# Substitutions in a nanobody against bacilliredoxin BH1716

The target is bacilliredoxin BH1716 from Halalkalibacterium halodurans.

Target sequence: MSMHYEDYMRQVVEPMRRELTERGFKELLTPEEVEQYMESAEGTTLVVINSVCGCAAGLARPAAVTSLAHDKHPDHLVTVFAGQEKEATAKMREYLAPNPPSSPSMALFKGKELVHFIPREEIEGAEPEALIRRLAMAYNEHCE

Starting nanobody, numbered sequentially along the chain: QVQLQESGGGLVQPGGSLRLSCAASGFTSSDYLDSWVRQAPGEGREWVSDIFTGGDIRFYADSVKGRFTIARDNVKNTLYLLMDSLKSDDTAVYYCARLTGGDDPDDDEYEPHWGQGTQVTVSS

A model of the two together, with the target as the first chain:
């Protein structure tokens, strides 16, 4: 199943990537891309730690996308895919310290400063509208 | 022991319809992704469609959008593929797959389980 597995997973995750990239998220695929972006980042950035799991599909990605309709929203949108780009994800998690690894998760940064973090346990089981509102409130506080 | 068993394949004329079924048994995970994948003779496997545990979230390959519908009956633990407007290039063995997560939700490792396939032949 080795060649079929890799080909299968690539095809399965592609729509999950497009849910974000078609709405303006830039995928960071290597640890070098993550470091290059984060070390030069200006303004506000929403980071989505993407995941295959059901709560990413049903909550994290839809909420992140829907929240962008808010009057105030982040200047930049980036994502890393946990389980797929493992090294890029590990590099991004260095910027999320001391929060433990969590996927899916969402983070709002001002430059390199983490200003809001939503871990998996606060996504899983959340009401969609409450999650969207939480993001919008973070945008009101930190974004222009 | 986990098992996936496809059924419902057959011979159909272009423009026809067919419903495939995939019965699942022995699975204990409550977070999974079900898929249909097909393989034409001499080709690699082509992903067709996904449906998540809740049934509300579905994805389709561009080649089948508008013609195929994925569905699941959670009471019967059975996955379906409703195929309409069939074309000769839909001829393939169709496999169902279930992608399950491990015990640690933050591990991000998923394991695929495959059925044995059912043949669909679209021929005039």
């Amino acid at each position: 199943m080795s060649m079929h597995y890799e080909d299968y997973m690539r095809q399965v995750v592609e729509p999950m990537r497009r849910e974000l990239t078609e709405r303006g998220f830039k995928e960071l695929l290597t640890p070098e891309e993550v470091e290059q972006y984060m070390e030069s980042a200006e303004g506000t950035t929403l980071v989505v730690i993407n995941s295959v799991c059901g709560c990413a599909a049903g909550l994290a990605r839809p909420a992140a996308v829907t929240s962008l309709a808010h009057d105030k929203h982040p200047d930049h949108l980036v994502t890393v895919f946990a389980g797929q780009e493992k090294e890029a994800t590990a590099k991004m998690r260095e910027y999320l310290a001391p929060n433990p690894p969590s996927s899916p998760s969402m983070a709002l940064f001002k430059g390199k400063e983490l200003v809001h973090f939503i871990p998996r346990e606060e996504i899983e089981g959340a009401e969609p509208e409450a999650l969207i509102r939480r993001l919008a409130m973070a945008y009101n506080e930190h974004c222009e | 022991q986990v098992q996936l068993q496809e059924s419902g394949g057959g011979l159909v004329q272009p423009g026809g319809s067919l419903r495939l079924s995939c019965a699942a048994s022995g699975f204990t995970s409550s977070d999974y992704l079900d898929s249909w994948v097909r393989q034409a003779p001499g080709e690699g496997r082509e992903w067709v469609s996904d449906i998540f545990t809740g049934g509300d979230i579905r994805f389709y390959a561009d080649s089948v959008k508008g013609r195929f519908t994925i569905a699941r009956d959670n009471v019967k633990n059975t996955l379906y593929l409703l195929m309409d407007s069939l074309k000769s290039d839909d001829t393939a063995v169709y496999y169902c797959a279930r992608l399950t997560g491990g015990d640690d939700p933050d591990d991000d490792e998923y394991e695929p389980h495959w059925g044995q396939g059912t043949q669909v032949t679209v021929s005039s």

All structures and binding outcomes described here are computed predictions, and none has been checked by experiment.

1. The first mutant carries Asp108Leu and Glu109Asp in CDR3, and its predicted binding is weaker than that of the starting nanobody. Asp108 lies against target Ala82 and hydrogen-bonds to target Ser103, while Glu109 forms a salt bridge with target Lys86. Neither replacement keeps a steady contact, and the binder shifts. Losing these polar links probably accounts for the decline, and the starting sequence remains the working design.

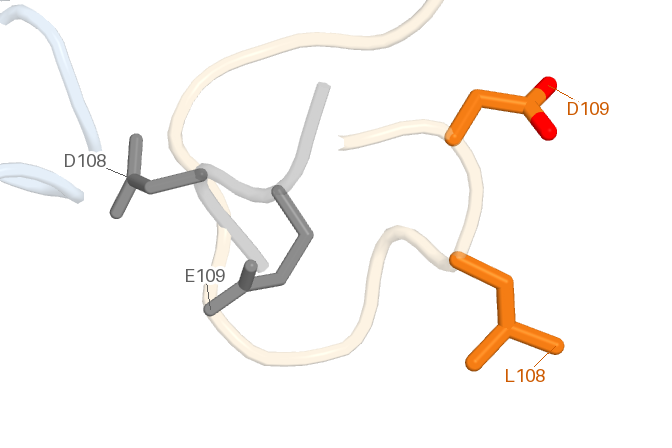
Asp108Leu and Glu109Asp, with the old binder overlaid on the new pose, old side chains gray and new ones orange; target residues, blue in close-ups, are too distant to appear here. In every panel, a dashed line is a polar contact in that particular model; a bond that most other predictions lack is treated as absent in the text.

2. Combining Asp31Leu in CDR1 with Leu99Met and Pro105Tyr in CDR3 is predicted to be harmful. Leu31 gives up the aspartate's hydrogen bond to the backbone of target Gly54, whereas Met99 preserves contact with target Tyr8 and Met9. Tyr105 leaves target Arg120 for Arg93, Pro101, Ser102 and Ser103, but the binder moves, and these gains apparently fail to offset losses elsewhere.

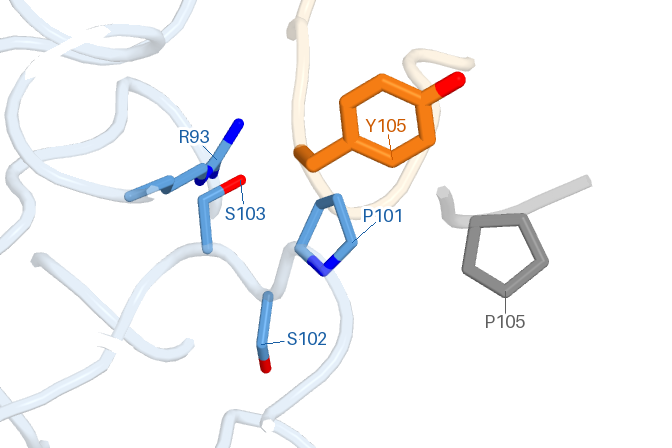
Pro105Tyr in overlay, with target Arg93, Pro101, Ser102 and Ser103.

3. With Leu99Ile and Pro105Glu, predicted binding is weaker. Ile99 meets target Tyr8 and Met9 just as leucine does. Glu105 gains a main-chain hydrogen bond to target Ser103 but brings its negative charge close to target Glu121. Repulsion between the acids is a plausible cause, although the substitutions are not tested separately.

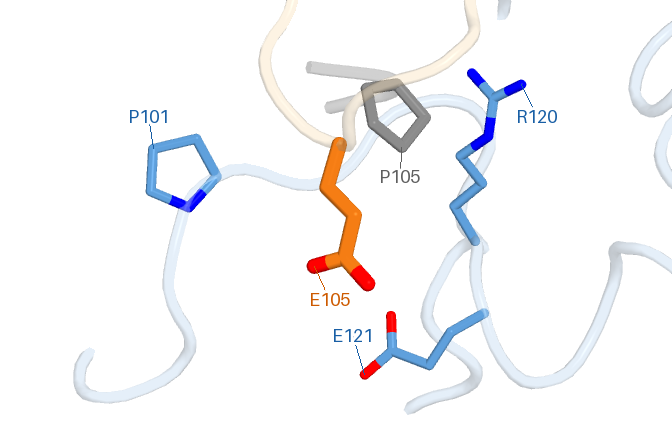
Pro105Glu in overlay, with target Pro101, Arg120 and Glu121.

4. Phe52Trp in CDR2, paired with Asp106Thr in CDR3, leaves predicted binding essentially unchanged. Tryptophan covers the same target residues as phenylalanine, Met16, Gly54 and Ala57, and adds a hydrogen bond to the backbone of target Val52. Thr106 exchanges a hydrogen bond to the target's Ser103 backbone for contact with its Pro101. Gains and losses seem to balance, and the pair is not retained.

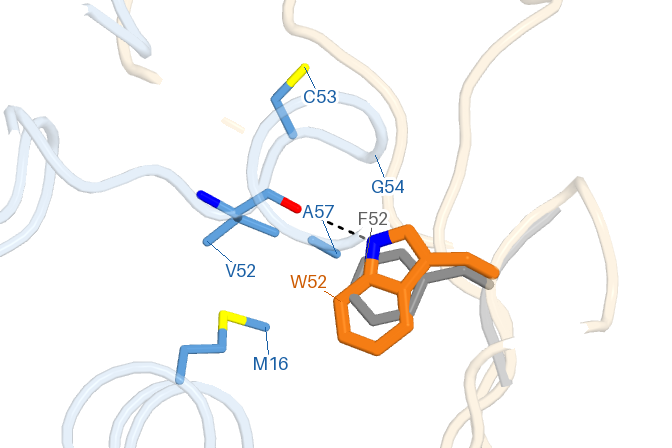
Phe52Trp beside target Met16, Val52, Cys53, Gly54 and Ala57.

5. The substitutions Pro105Val and Glu109Asp are predicted to be harmless, though without benefit. Val105 loses proline's contact with target Arg120 and only grazes target Ser103. Asp109 maintains the salt bridge to target Lys86, so the shorter acid can reach the partner it lacks in the first mutant. The working design stays as it is.

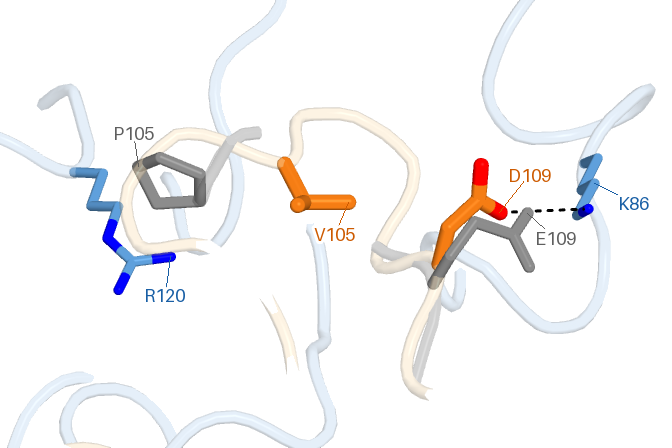
Pro105Val and Glu109Asp with target Lys86 and Arg120.

6. Predicted binding holds about level with Pro105Ile and Asp106Thr. Ile105 stays against target Arg120 and makes a main-chain hydrogen bond to target Ser103, while Thr106 again leaves that serine for target Pro101. The hydrogen bond in effect passes to the neighbouring loop residue, which may explain why so little changes. Neither substitution is adopted here.

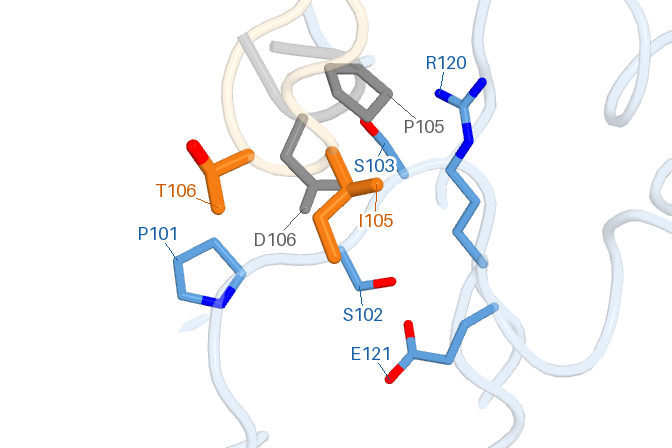
Pro105Ile and Asp106Thr near target Pro101, Ser103 and Arg120.

7. Asp106Ser together with Glu109Asp makes predicted binding slightly stronger, and this mutant becomes the working design. Ser106 loses the hydrogen bond to target Ser103 and merely brushes target Pro101, while Asp109 still pairs with target Lys86. Binder Asp31 gains a salt bridge to target Arg120, but that bridge also appears in mutants 3, 5 and 6, so the contacts do not clearly explain the small gain.

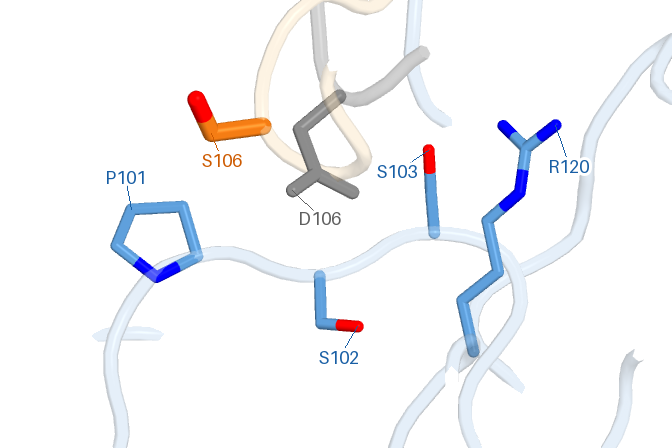
Asp106Ser with target Pro101, Ser102, Ser103 and Arg120.

8. Introducing Asp31Tyr, Leu99Ile and Asp108His gives far weaker predicted binding. Tyr31 trades the salt bridge with target Arg120 for a hydrogen bond to target Glu124, and Ile99 extends its contacts to target Val12. His108 meets target Cys53 and Arg120, abandoning the aspartate's links to target Ala82, Arg93 and Ser103. Binder Asp109 also parts from target Lys86. The likeliest cost is the loss of charge pairing with these basic target residues.

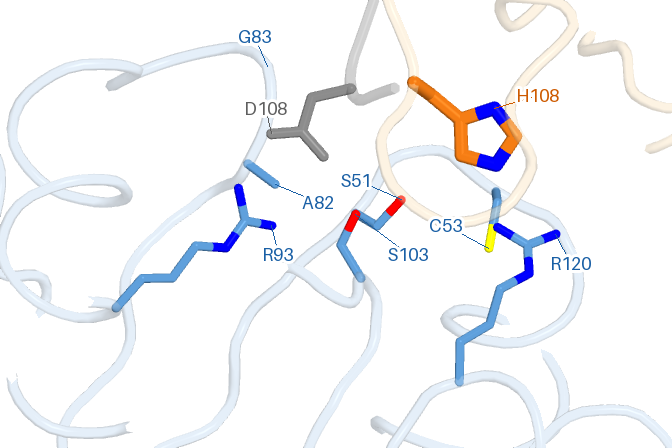
Asp108His among target Cys53, Ala82, Arg93, Ser103 and Arg120.

9. A mutant bearing Phe52Ile and, in CDR3, Pro112Ile is predicted to bind about as well as the working design. Ile52 only skims the target surface around Met16, Gly54 and Ala57 that the aromatic ring covers. Ile112 keeps proline's contact with target Tyr5 and also reaches target Tyr8. Better packing at one site may offset looser packing at the other, and the mutant is set aside.

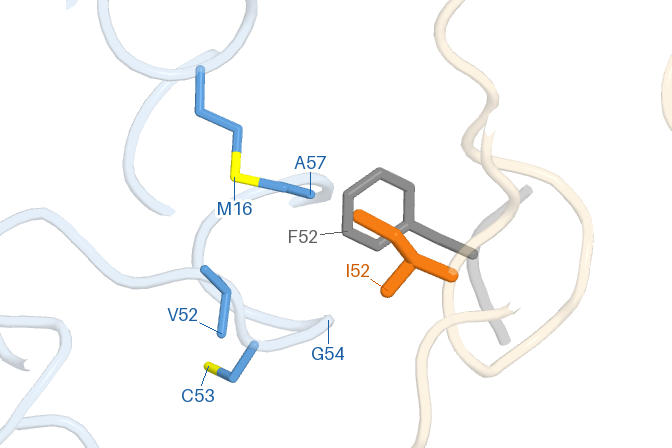
Phe52Ile facing target Met16, Val52, Cys53, Gly54 and Ala57.

10. Ser35Glu in CDR1 and Tyr110Trp in CDR3 are jointly predicted to be harmful. Glu35 retains the hydrogen bond to target Tyr8 and reaches target Val12. Trp110 stays on target Val52, adding contact with target Cys53 and a backbone hydrogen bond to target Tyr5. However, binder Leu99 loses target Tyr8, and binder Arg45 loses its bond to target Gln11. Larger side chains, one of them charged, may fit this mostly nonpolar region poorly despite their added contacts.

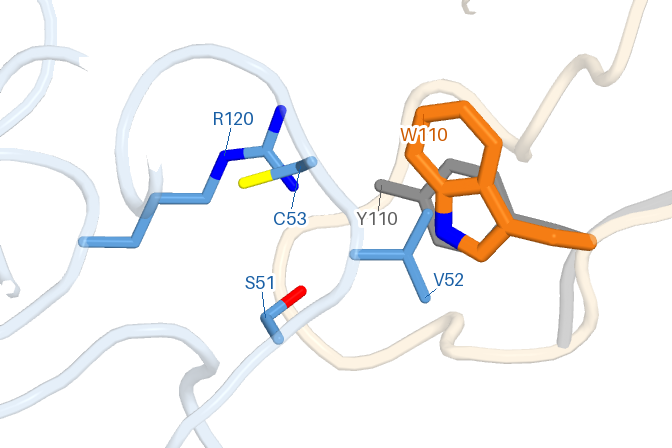
Tyr110Trp with target Ser51, Val52, Cys53 and Arg120.

11. Predicted binding is far weaker with Ser106Phe and Asp108Phe. Phe106 rests more fully on target Pro101 than serine does and makes backbone hydrogen bonds to target Arg93 and Ser103. Phe108 lies against target Cys53 and Arg120, but its ring cannot reproduce the aspartate's salt bridge to target Arg93 or hydrogen bond to Ser103. As in mutants 1 and 8, removing Asp108 accompanies a decline, which suggests that this acid matters.

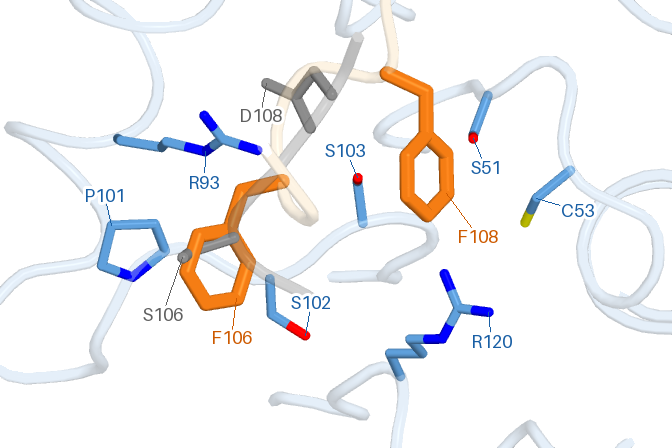
Ser106Phe and Asp108Phe near target Cys53, Arg93, Pro101, Ser103 and Arg120.

12. The combination of Leu33Tyr in CDR1, Phe52Trp and Pro105Ala weakens predicted binding. Tyr33 turns glancing contacts with target Met16 and Val52 into closer ones, Trp52 leaves target Met16 and reaches Gly58, and the Ala105 backbone bonds to target Ser103. Binder Asp31 loses its salt bridge to target Arg120. Since Trp52 is tolerated in mutant 4, crowding between the enlarged rings is one possible explanation.

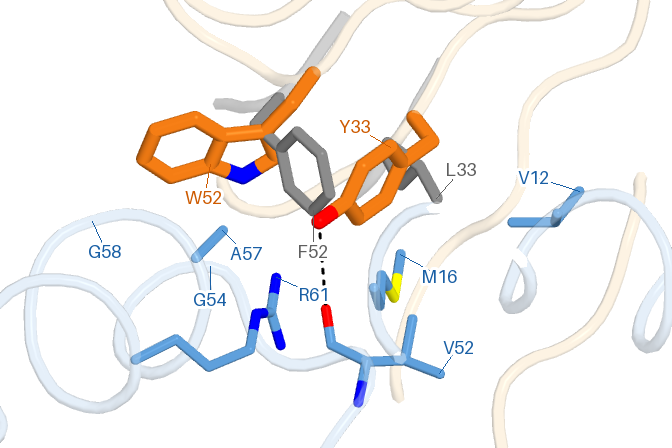
Leu33Tyr and Phe52Trp with target Val12, Met16, Val52, Gly54, Ala57 and Gly58.

13. Thr100Val and Gly102Leu, both in CDR3, are predicted to be helpful and enter the working design. Position 100 has no steady target contact before or after, whereas Leu102 supplies a nonpolar side chain against target Cys53, which glycine leaves untouched. Binder Asp107 also takes over contact with target Ala82 from Asp108 and hydrogen-bonds to target Ser103. Both the new packing and an adjustment of the loop may contribute.

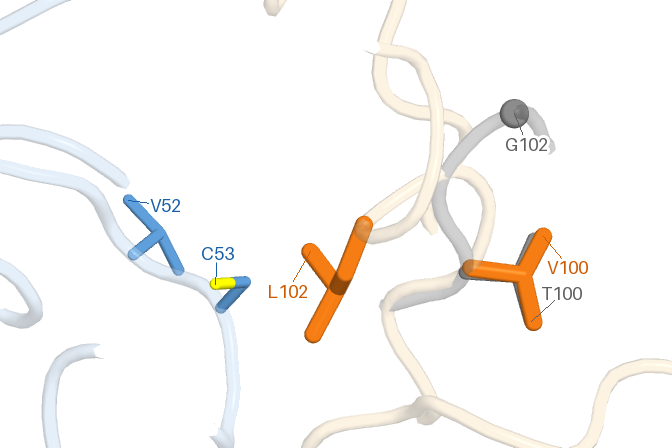
Thr100Val and Gly102Leu in overlay, with target Val52 and Cys53.

14. With Asp31Ile, Leu33Pro and Leu102Gly, predicted binding is weaker. Ile31 meets target Cys53 and the Gly54 backbone but forfeits the salt bridge to target Arg120. Pro33, like leucine, makes only marginal contact, and Gly102 no longer reaches target Cys53. The binder repositions, separating its Ser35 from target Tyr8. Lost charge, lost packing and proline's constraint on CDR1 could each play a part.

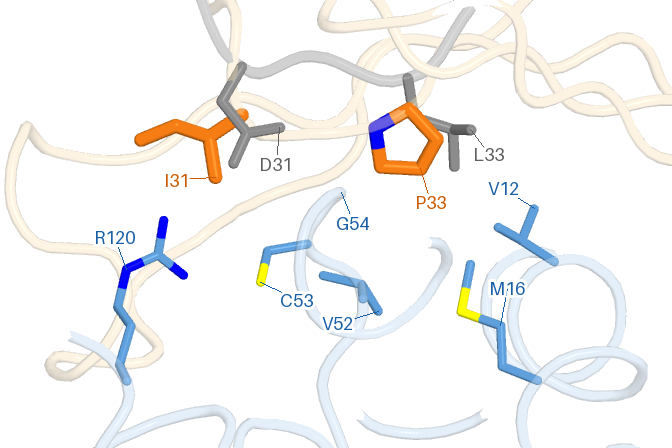
Asp31Ile and Leu33Pro with target Met16, Val52, Cys53, Gly54 and Arg120.

15. Asp56Gly in CDR2 and Asp107Glu in CDR3 are predicted to be neutral. Position 56 makes no lasting contact in either form. The longer Glu107 keeps target Ala82 and Ser103 and adds a salt bridge to target Arg93. Losses elsewhere, including binder Trp47 against target Val12, may cancel that gain, and the working design is unchanged.

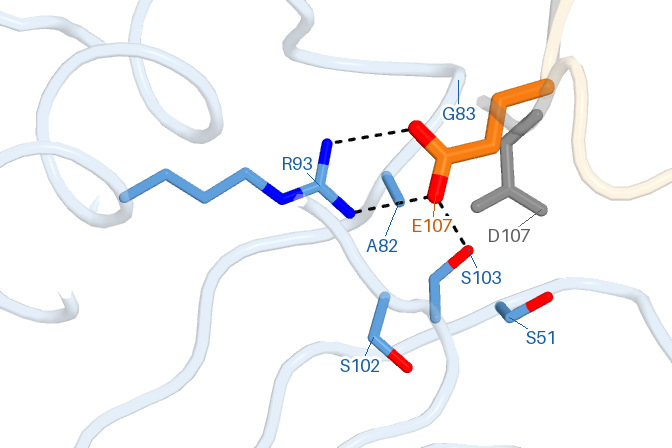
Asp107Glu beside target Ala82, Arg93 and Ser103.

16. Pro105Ile, Asp107Glu and Pro112Leu together give stronger predicted binding, and all are kept. Ile105 loses a backbone hydrogen bond to target Ser103 and has no steady partner, while Glu107 again bridges to target Arg93. Leu112 spans target Tyr5 and Tyr8, where proline meets only Tyr5, and binder Leu99 regains that Tyr8 contact. Fuller packing around the tyrosines may complement the salt bridge, but similar substitutions occur in the neutral mutants 6, 9 and 15, so none can take sole credit.

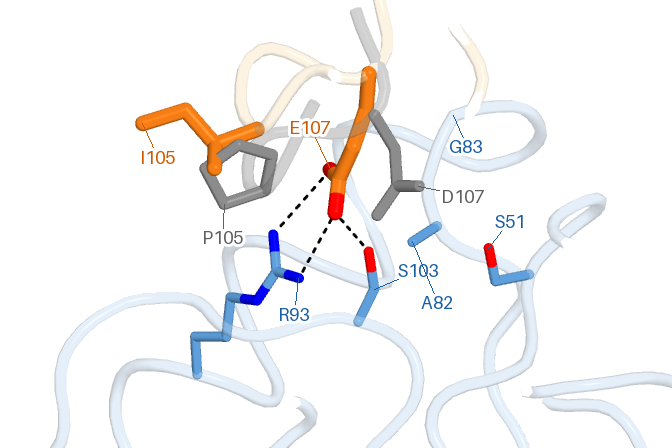
Pro105Ile and Asp107Glu with target Ala82, Arg93 and Ser103.

Mutant 16 is the best design overall, with a confidently modelled interface and far stronger predicted binding than the starting nanobody. It carries Thr100Val, Gly102Leu, Pro105Ile, Asp106Ser, Asp107Glu, Glu109Asp and Pro112Leu, all in CDR3.

Final sequence: QVQLQESGGGLVQPGGSLRLSCAASGFTSSDYLDSWVRQAPGEGREWVSDIFTGGDIRFYADSVKGRFTIARDNVKNTLYLLMDSLKSDDTAVYYCARLVGLDDISEDDYELHWGQGTQVTVSS

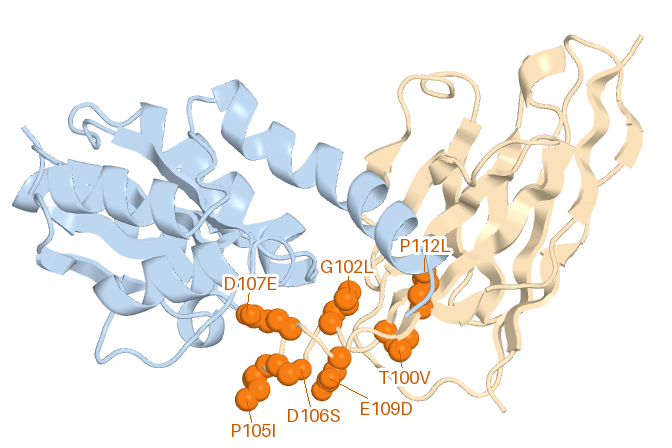
The final complex, with the target pale blue, the binder pale orange and side chains that differ from the start shown as orange spheres.

Against this target, the predictions favor broad nonpolar coverage of the helical stretch from His4 to Glu19. Target Tyr8 is central, surrounded by binder Val37, Leu99, Leu112 and Trp114 and hydrogen-bonded by the small Ser35, while binder Arg45, Trp47 and Phe59 extend the interface along the helix. The target patch from Val52 to Ala57 suits aromatic side chains at binder positions 52 and 110 and aliphatic ones at 57 and 102.

The predictions also favor acids opposite the target's basic residues. In the final model, binder Asp31 pairs with target Arg120, Glu107 with target Arg93, and Asp108 with target Lys86, earlier the partner of position 109. Binder position 105 accepts valine or isoleucine, and 106 accepts serine or threonine.

The changes to avoid, each inferred from combined substitutions, are replacing Asp31 or Asp108 with hydrophobic or aromatic residues, placing an acid at 105 near target Glu121, and enlarging 33 and 52, or 35 and 110, together. Added contacts from bulky side chains tend to bring no predicted benefit when existing salt bridges are lost in exchange.